Student: The target is RelE, the mRNA-degrading endonuclease of a RelBE toxin-antitoxin system from Nocardiopsaceae.

Target sequence: MTIRSVLWTPEAQAVAQKLPRNLRKQVRESLAALATGPIPPDNASPDMGVPDAYHVITSERTMIVGVYENEVRVWVIRVNT

Starting antibody Fv: VH: EVQLVQSGAEVKKPGASVKVSCKASGYTFTKYNIYWVRQAPGQGLEWIGEIYPKYGVANFNEKFKSRATLTVDTSTSTAYLELSSLRSEDTAVYYCARLGSVNYWGQGTLVTVSS VL: DIQMTQSPSSLSASVGDRVTITCKASQNVRRFLAWFQQKPGKAPKGLIYSATSLQSGVPSRFSGSGSGTDFTLTISSLQPEDFATYYCQQSLDFPYTFGQGTKVEIK

This is the structural model for those sequences.
Amino acid sequence: MTIRSVLWTPEAQAVAQKLPRNLRKQVRESLAALATGPIPPDNASPDMGVPDAYHVITSERTMIVGVYENEVRVWVIRVNT
Amino acid sequence: EVQLVQSGAEVKKPGASVKVSCKASGYTFTKYNIYWVRQAPGQGLEWIGEIYPKYGVANFNEKFKSRATLTVDTSTSTAYLELSSLRSEDTAVYYCARLGSVNYWGQGTLVTVSS
Amino acid sequence: DIQMTQSPSSLSASVGDRVTITCKASQNVRRFLAWFQQKPGKAPKGLIYSATSLQSGVPSRFSGSGSGTDFTLTISSLQPEDFATYYCQQSLDFPYTFGQGTKVEIK
């Protein structure tokens, strides 16, 4: 089983640090699943212009992540309104 | 082969609503987002929003969020854009698209808003 | 909003010329940048995705370069069928935004 490292852009990390507790937990759980899961990931939509990027969406927030052999890169997190 | 087929042209009066359909075929509808763009006559392209068919979750250009609704019917592989409170500046060709490393566009739907 | 600024707004060139169109983003968009071609009365056609990757079925005379904020679309040897308007578009952050377009006319 390959466990991927999680890398953050400074912008995405800043947003994540300010999230309410329930959303931080949700984000952590999503990233854990991405770190151990298949490529292409389950329950994610491919980005329209970057083939190795994916949208991981709930009713409350959107993440744009890259999923690679050895790492997950968090490009964007935003709270849905 | 992948196809996106849109509903026909519409003529509307100011204050009305319009609902444009986009029927997808040739791929797993729930796997890819549907992207909505418009183009006013002689103007550039403007993103309206996108919808994730698997979850029915939409993201919008804030300019349209109060007036636009994006929905899907997964049983018919059809996406819908509804735009309410129409104004003359909403006159445009409306496109749906499935974008990625290979792009598929609907043929466009002209919506004309005039009194 | 991330603003996308194209240069030039229009150009005229001869068949066989090398054509370069630039696109500048107001913020770092990484490689979330696409190029589209649009002919009058037609839907846009994708040319380049992920800033540099050629879409399937697009002739090899088209190429994209750049990352971050400065991007270029190049047509190495302009052909008569390349008369069109070209748009860049960022897809990193909402709202997704297009450049204002570059109209390429054949002399």

Tutor: All structures and binding outcomes here are computed, not measured.

Student: Numbering sequentially along the heavy chain (HC) and light chain (LC), what does HC Tyr32Phe + LC Arg31Ser do?

Tutor: It ranks lower than the start and is dropped. CDR-H1 loses a hydroxyl and CDR-L1 a positive charge, but neither design has a reliably modelled position on the target, so contacts cannot explain the difference.

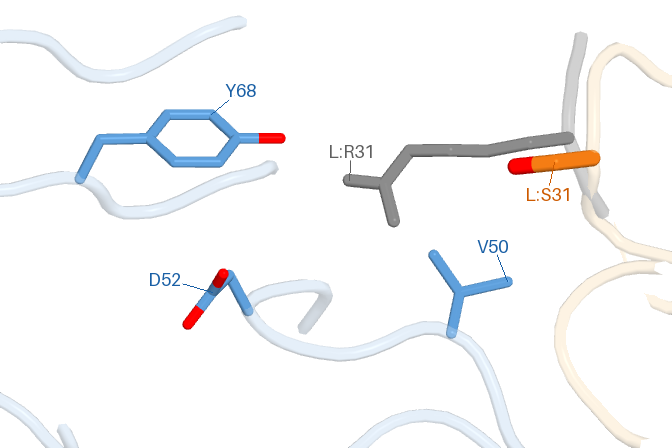
LC Arg31Ser near target Val50, Asp52 and Tyr68, with the old side chain gray, the new one orange and target residues blue. Throughout, dashed lines are the polar contacts of just the one model drawn; the text counts only contacts that most of the models share.

Student: What about LC Arg31Ile alone?

Tutor: The calculation disfavors it too, so the start stays. A branched hydrophobic side chain replaces the charged one, and the docking remains too uncertain to interpret.

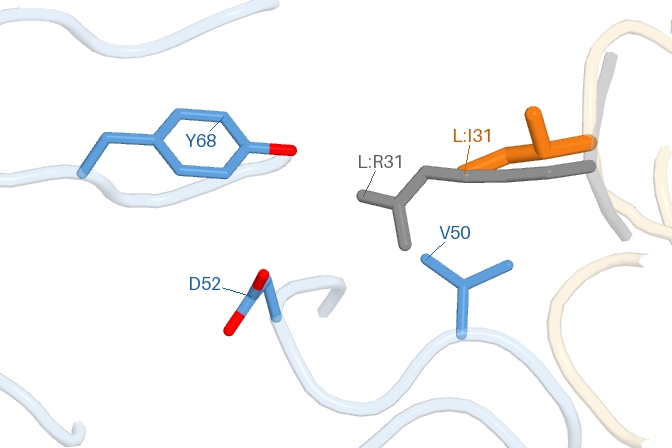
LC Arg31Ile near target Val50, Asp52 and Tyr68.

Student: And LC Ser50Gly?

Tutor: This is predicted to improve binding and becomes the best design so far. The complex now has a credible arrangement, in which LC Gly50 of CDR-L2 hydrogen-bonds to target Gly49, backbone to backbone. Removing the side chain probably lets the main chains approach each other.

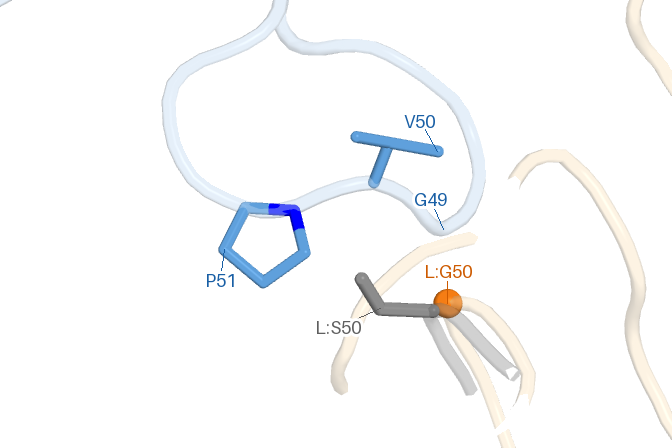
LC Ser50Gly beside target Gly49, Val50 and Pro51.

Student: How does HC Asn33Thr + HC Gly100Met fare?

Tutor: It is expected to reduce affinity and is set aside. Beforehand, HC Asn33 in CDR-H1 hydrogen-bonds to target Ser45, and the backbone of HC Gly100 in CDR-H3 bonds to that of target Met48. Afterwards the placement is uncertain. Threonine may miss the serine, or methionine may crowd the target loop, but the effects are not separated.

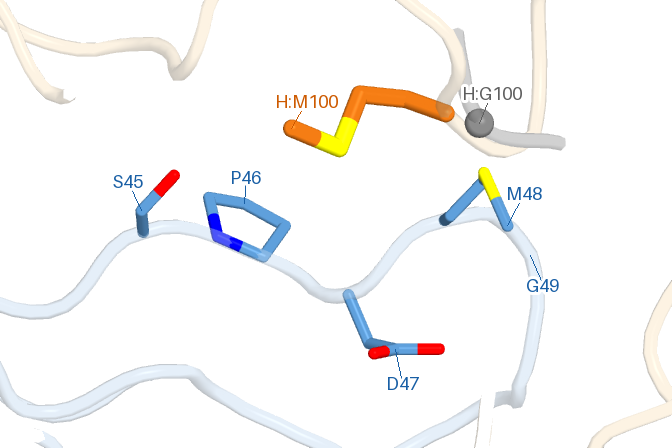
HC Gly100Met with target Ser45 through Gly49.

Student: What happens with HC Leu99Lys + HC Asn103Ser?

Tutor: This CDR-H3 pair is predicted to be very damaging and is not kept. HC Leu99 rests against target Met48, while HC Asn103 has no consistent partner. The variant cannot be docked with confidence, possibly because a charged lysine is costly beside the hydrophobic methionine.

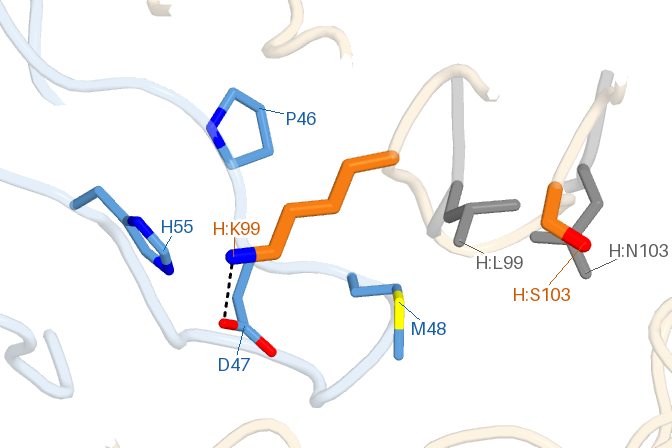
HC Leu99Lys + HC Asn103Ser with target Pro46, Asp47, Met48 and His55.

Student: And HC Tyr55Leu + LC Phe94Tyr?

Tutor: The calculation favors it, and both mutations carry forward. In CDR-H2, HC Leu55 keeps the tyrosine's contact with target Ile57 and adds target Thr58. In CDR-L3, LC Tyr94 lies against target Arg78 as phenylalanine does, but now also hydrogen-bonds to it, as does LC Tyr96. Either the new packing or the added polar contacts could be responsible.

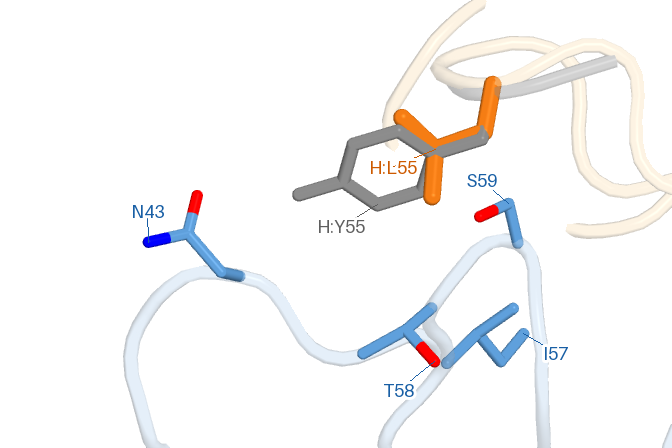
HC Tyr55Leu with target Asn43, Ile57, Thr58 and Ser59.

Student: What does HC Tyr52Glu do?

Tutor: It is predicted to impair binding severely, so tyrosine stays. This CDR-H2 ring sits against target Ser45 and Ile57, and with glutamate the model finds no dependable binding mode. A carboxylate is probably a poor substitute for a broad aromatic face next to isoleucine.

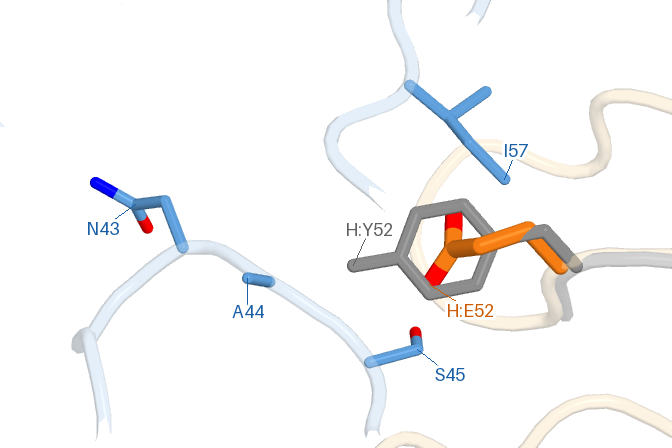
HC Tyr52Glu with target Asn43, Ala44, Ser45 and Ile57.

Student: How about HC Gly100Arg + LC Gly50Tyr?

Tutor: That variant ranks far lower and is discarded. The glycines hydrogen-bond to the backbone of the same target loop, HC Gly100 at Met48 and LC Gly50 at Gly49. With large side chains in their place, the docking becomes unreliable. Crowding is plausible at either site.

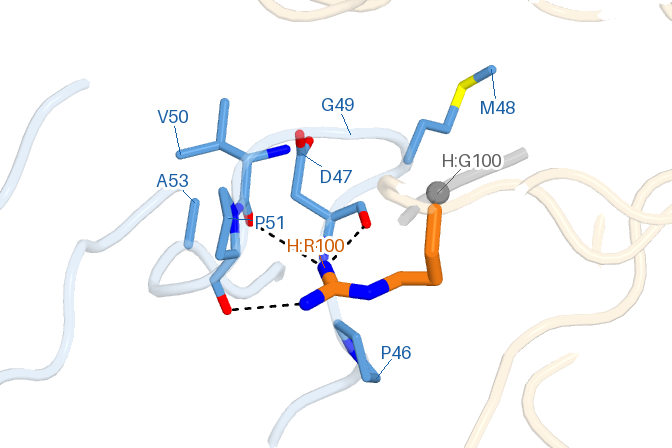
HC Gly100Arg with target Pro46 through Pro51 and Ala53.

Student: And HC Leu99Ala + LC Arg31Pro?

Tutor: Together they are expected to enhance affinity, giving a new best design so far. HC Ala99 gives up leucine's packing against target Met48 and only grazes that stretch. LC Pro31 keeps arginine's contact with target Val50 and adds target Trp75, a nonpolar surface that plausibly suits its ring.

Elsewhere, HC Tyr52 reaches target Asn43, framework HC Lys65 hydrogen-bonds to the backbone of target Thr81, and HC Asn33 trades a hydrogen bond to target Ser45 for packing. LC Arg30 loses its salt bridge to target Glu11 and its contact with target Trp75. The interface seems to resettle, and neither mutation can be credited alone.

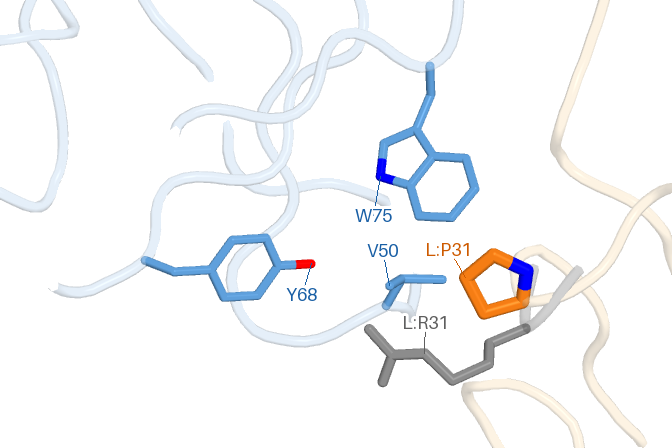
LC Arg31Pro with target Val50, Tyr68 and Trp75.

Student: What is the effect of LC Phe32Ile?

Tutor: The calculation strongly disfavors it, so phenylalanine remains. This CDR-L1 ring touches target Asp47, Val50, Ala53, Ile64 and Trp75, of which isoleucine retains only Val50. HC Tyr52 also loses its hold on target Asn43 and Ala44, although HC Asn33 regains its hydrogen bond to target Ser45. The shorter, branched side chain apparently cannot span this mostly hydrophobic patch.

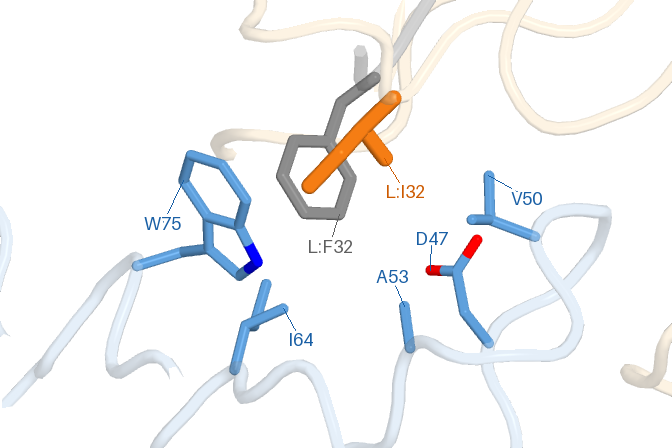
LC Phe32Ile with target Asp47, Val50, Ala53, Ile64 and Trp75.

Student: And HC Glu50Asp?

Tutor: It is predicted to be advantageous and is kept. Glutamate at this CDR-H2 position only brushes target His55, and the shorter aspartate has the same charge with no persistent target contact. The contacts do not explain the gain.

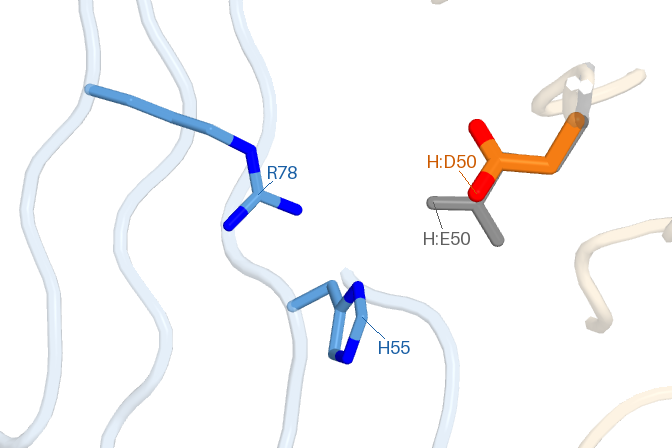
HC Glu50Asp with target His55 and Arg78.

Student: What about LC Tyr94Gly?

Tutor: It is predicted to be tolerated, ranking about the same, so the best design so far keeps tyrosine. Glycine loses the hydrogen bond and nearly all the packing with target Arg78. That suggests these contacts add little overall, perhaps because water is a comparable partner for the arginine.

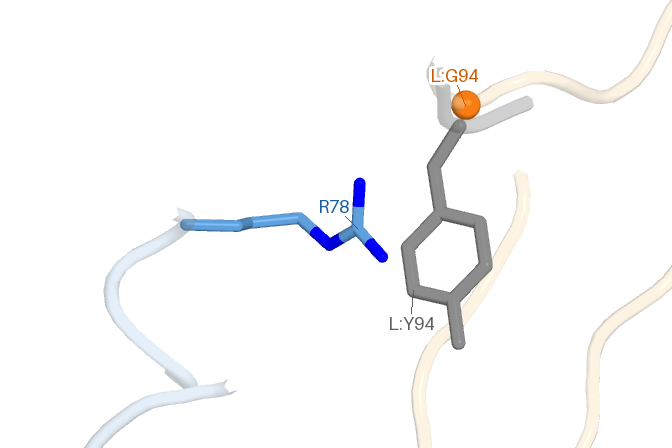
LC Tyr94Gly beside target Arg78.

Student: How does HC Gly100Asp do?

Tutor: It is expected to reduce affinity sharply and is rejected. Glycine's backbone at this stage hydrogen-bonds to those of target Asp47 and Met48. Aspartate loses these bonds and leans on target Pro46 instead. Its side chain probably obstructs the close approach, and repulsion from target Asp47 may add to the cost.

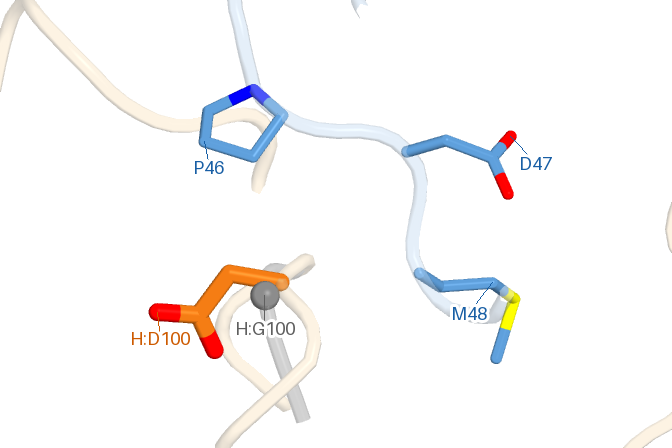
HC Gly100Asp with target Pro46, Asp47 and Met48.

Student: And HC Tyr35Trp?

Tutor: This ranks far lower, so tyrosine is retained. Either ring at this CDR-H1 position contacts target Met48, and HC Asn103 now joins in. However, HC Gly100 and HC Ser101 lose their backbone hydrogen bonds to that methionine, and LC Leu92 parts from target Val76. The larger ring may push the target loop out of alignment.

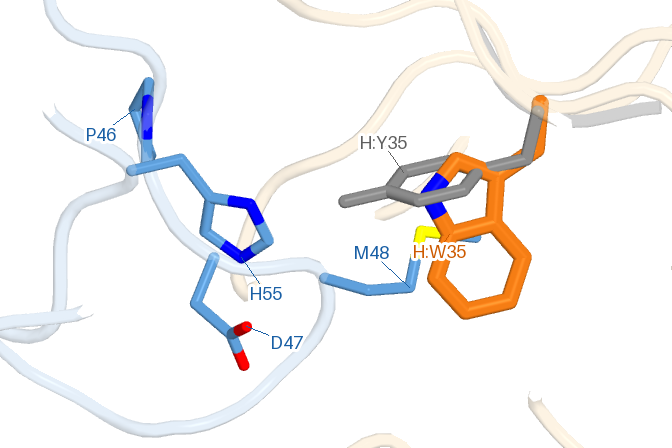
HC Tyr35Trp with target Pro46, Asp47, Met48 and His55.

Student: What does HC Gly100Val give?

Tutor: It is predicted to be highly damaging, and glycine stays. Valine only skims target Asp47, Met48 and Gly49. Glycine's backbone hydrogen bonds disappear, along with the bond from HC Ser101 to target Met48. Since valine is uncharged, the likely problem shared by the replacements here is bulk or lost backbone flexibility.

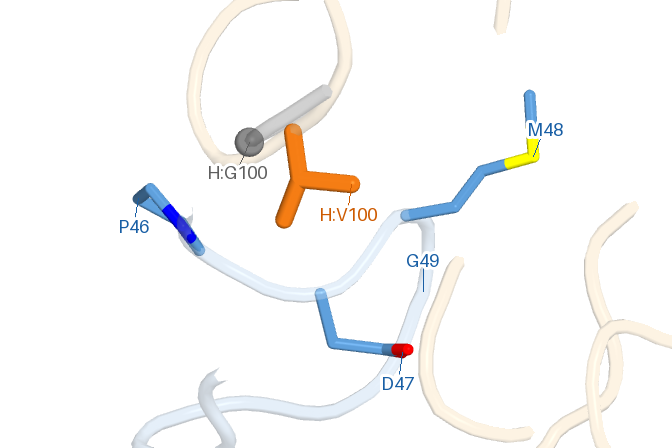
HC Gly100Val with target Pro46 through Gly49.

Student: And HC Tyr32Trp?

Tutor: It is predicted to impair binding greatly and is not adopted. Tryptophan preserves tyrosine's contact with target Pro46, but backbone hydrogen bonds vanish between HC Gly100 and target Asp47, and between HC Ser101 and target Met48. Extra bulk in CDR-H1 again seems to disturb the pairing made by CDR-H3.

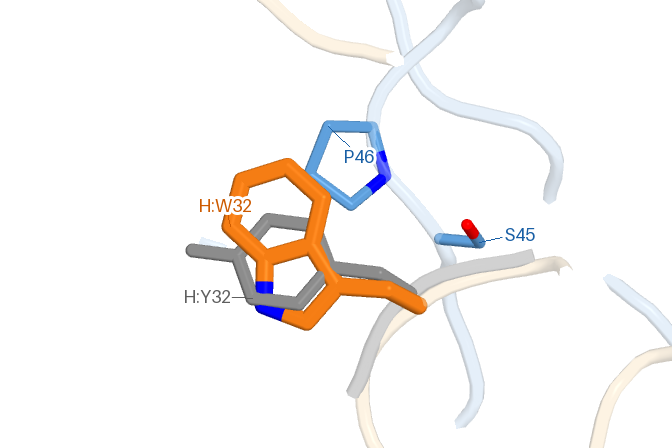
HC Tyr32Trp with target Ser45 and Pro46.

Student: Where does that leave the design?

Tutor: The overall best carries HC Glu50Asp + HC Tyr55Leu + HC Leu99Ala + LC Arg31Pro + LC Ser50Gly + LC Phe94Tyr. It ranks far higher than the start, and its interface is predicted with confidence.

Its sequence is: VH: EVQLVQSGAEVKKPGASVKVSCKASGYTFTKYNIYWVRQAPGQGLEWIGDIYPKLGVANFNEKFKSRATLTVDTSTSTAYLELSSLRSEDTAVYYCARAGSVNYWGQGTLVTVSS VL: DIQMTQSPSSLSASVGDRVTITCKASQNVRPFLAWFQQKPGKAPKGLIYGATSLQSGVPSRFSGSGSGTDFTLTISSLQPEDFATYYCQQSLDYPYTFGQGTKVEIK

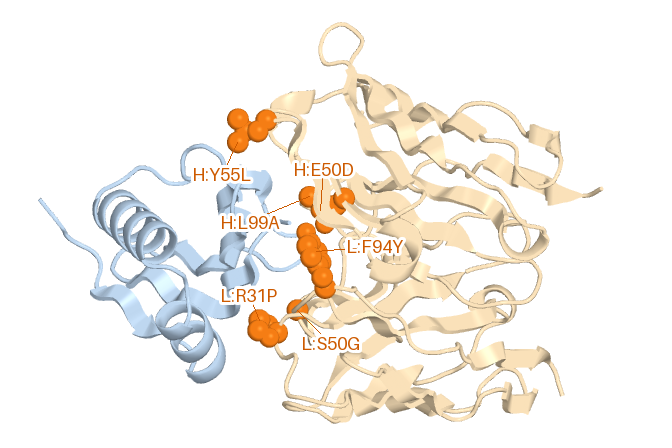
The whole final complex, with the target pale blue, the binder pale orange and side chains that differ from the start as orange spheres.

Student: What does this target want from a binder?

Tutor: The predictions favor close backbone contact with the target loop from Asp47 to Gly49. HC Gly100 and HC Ser101 supply the hydrogen bonds, and glycine is also preferred at LC position 50. Around them, HC Tyr32 meets target Pro46, HC Tyr35 and LC Gln89 meet target Met48, and LC Tyr49 covers target Gly49 and Pro51.

Aromatic rings are favored on either side: HC Tyr52 against target Asn43 to Ser45 and Ile57, and LC Phe32 on the patch around target Val50, Ile64 and Trp75. Compact nonpolar residues appear to suit LC position 31 and HC position 99, though they are favored only as a pair. Target Arg78 forms a salt bridge with LC Asp93, while the neighboring LC Tyr94 side chain looks dispensable.

The calculations argue against adding a side chain at HC Gly100, enlarging HC Tyr32 or HC Tyr35 to tryptophan, and removing the rings of HC Tyr52 or LC Phe32. Less certainly, they also discourage a positive charge beside target Met48.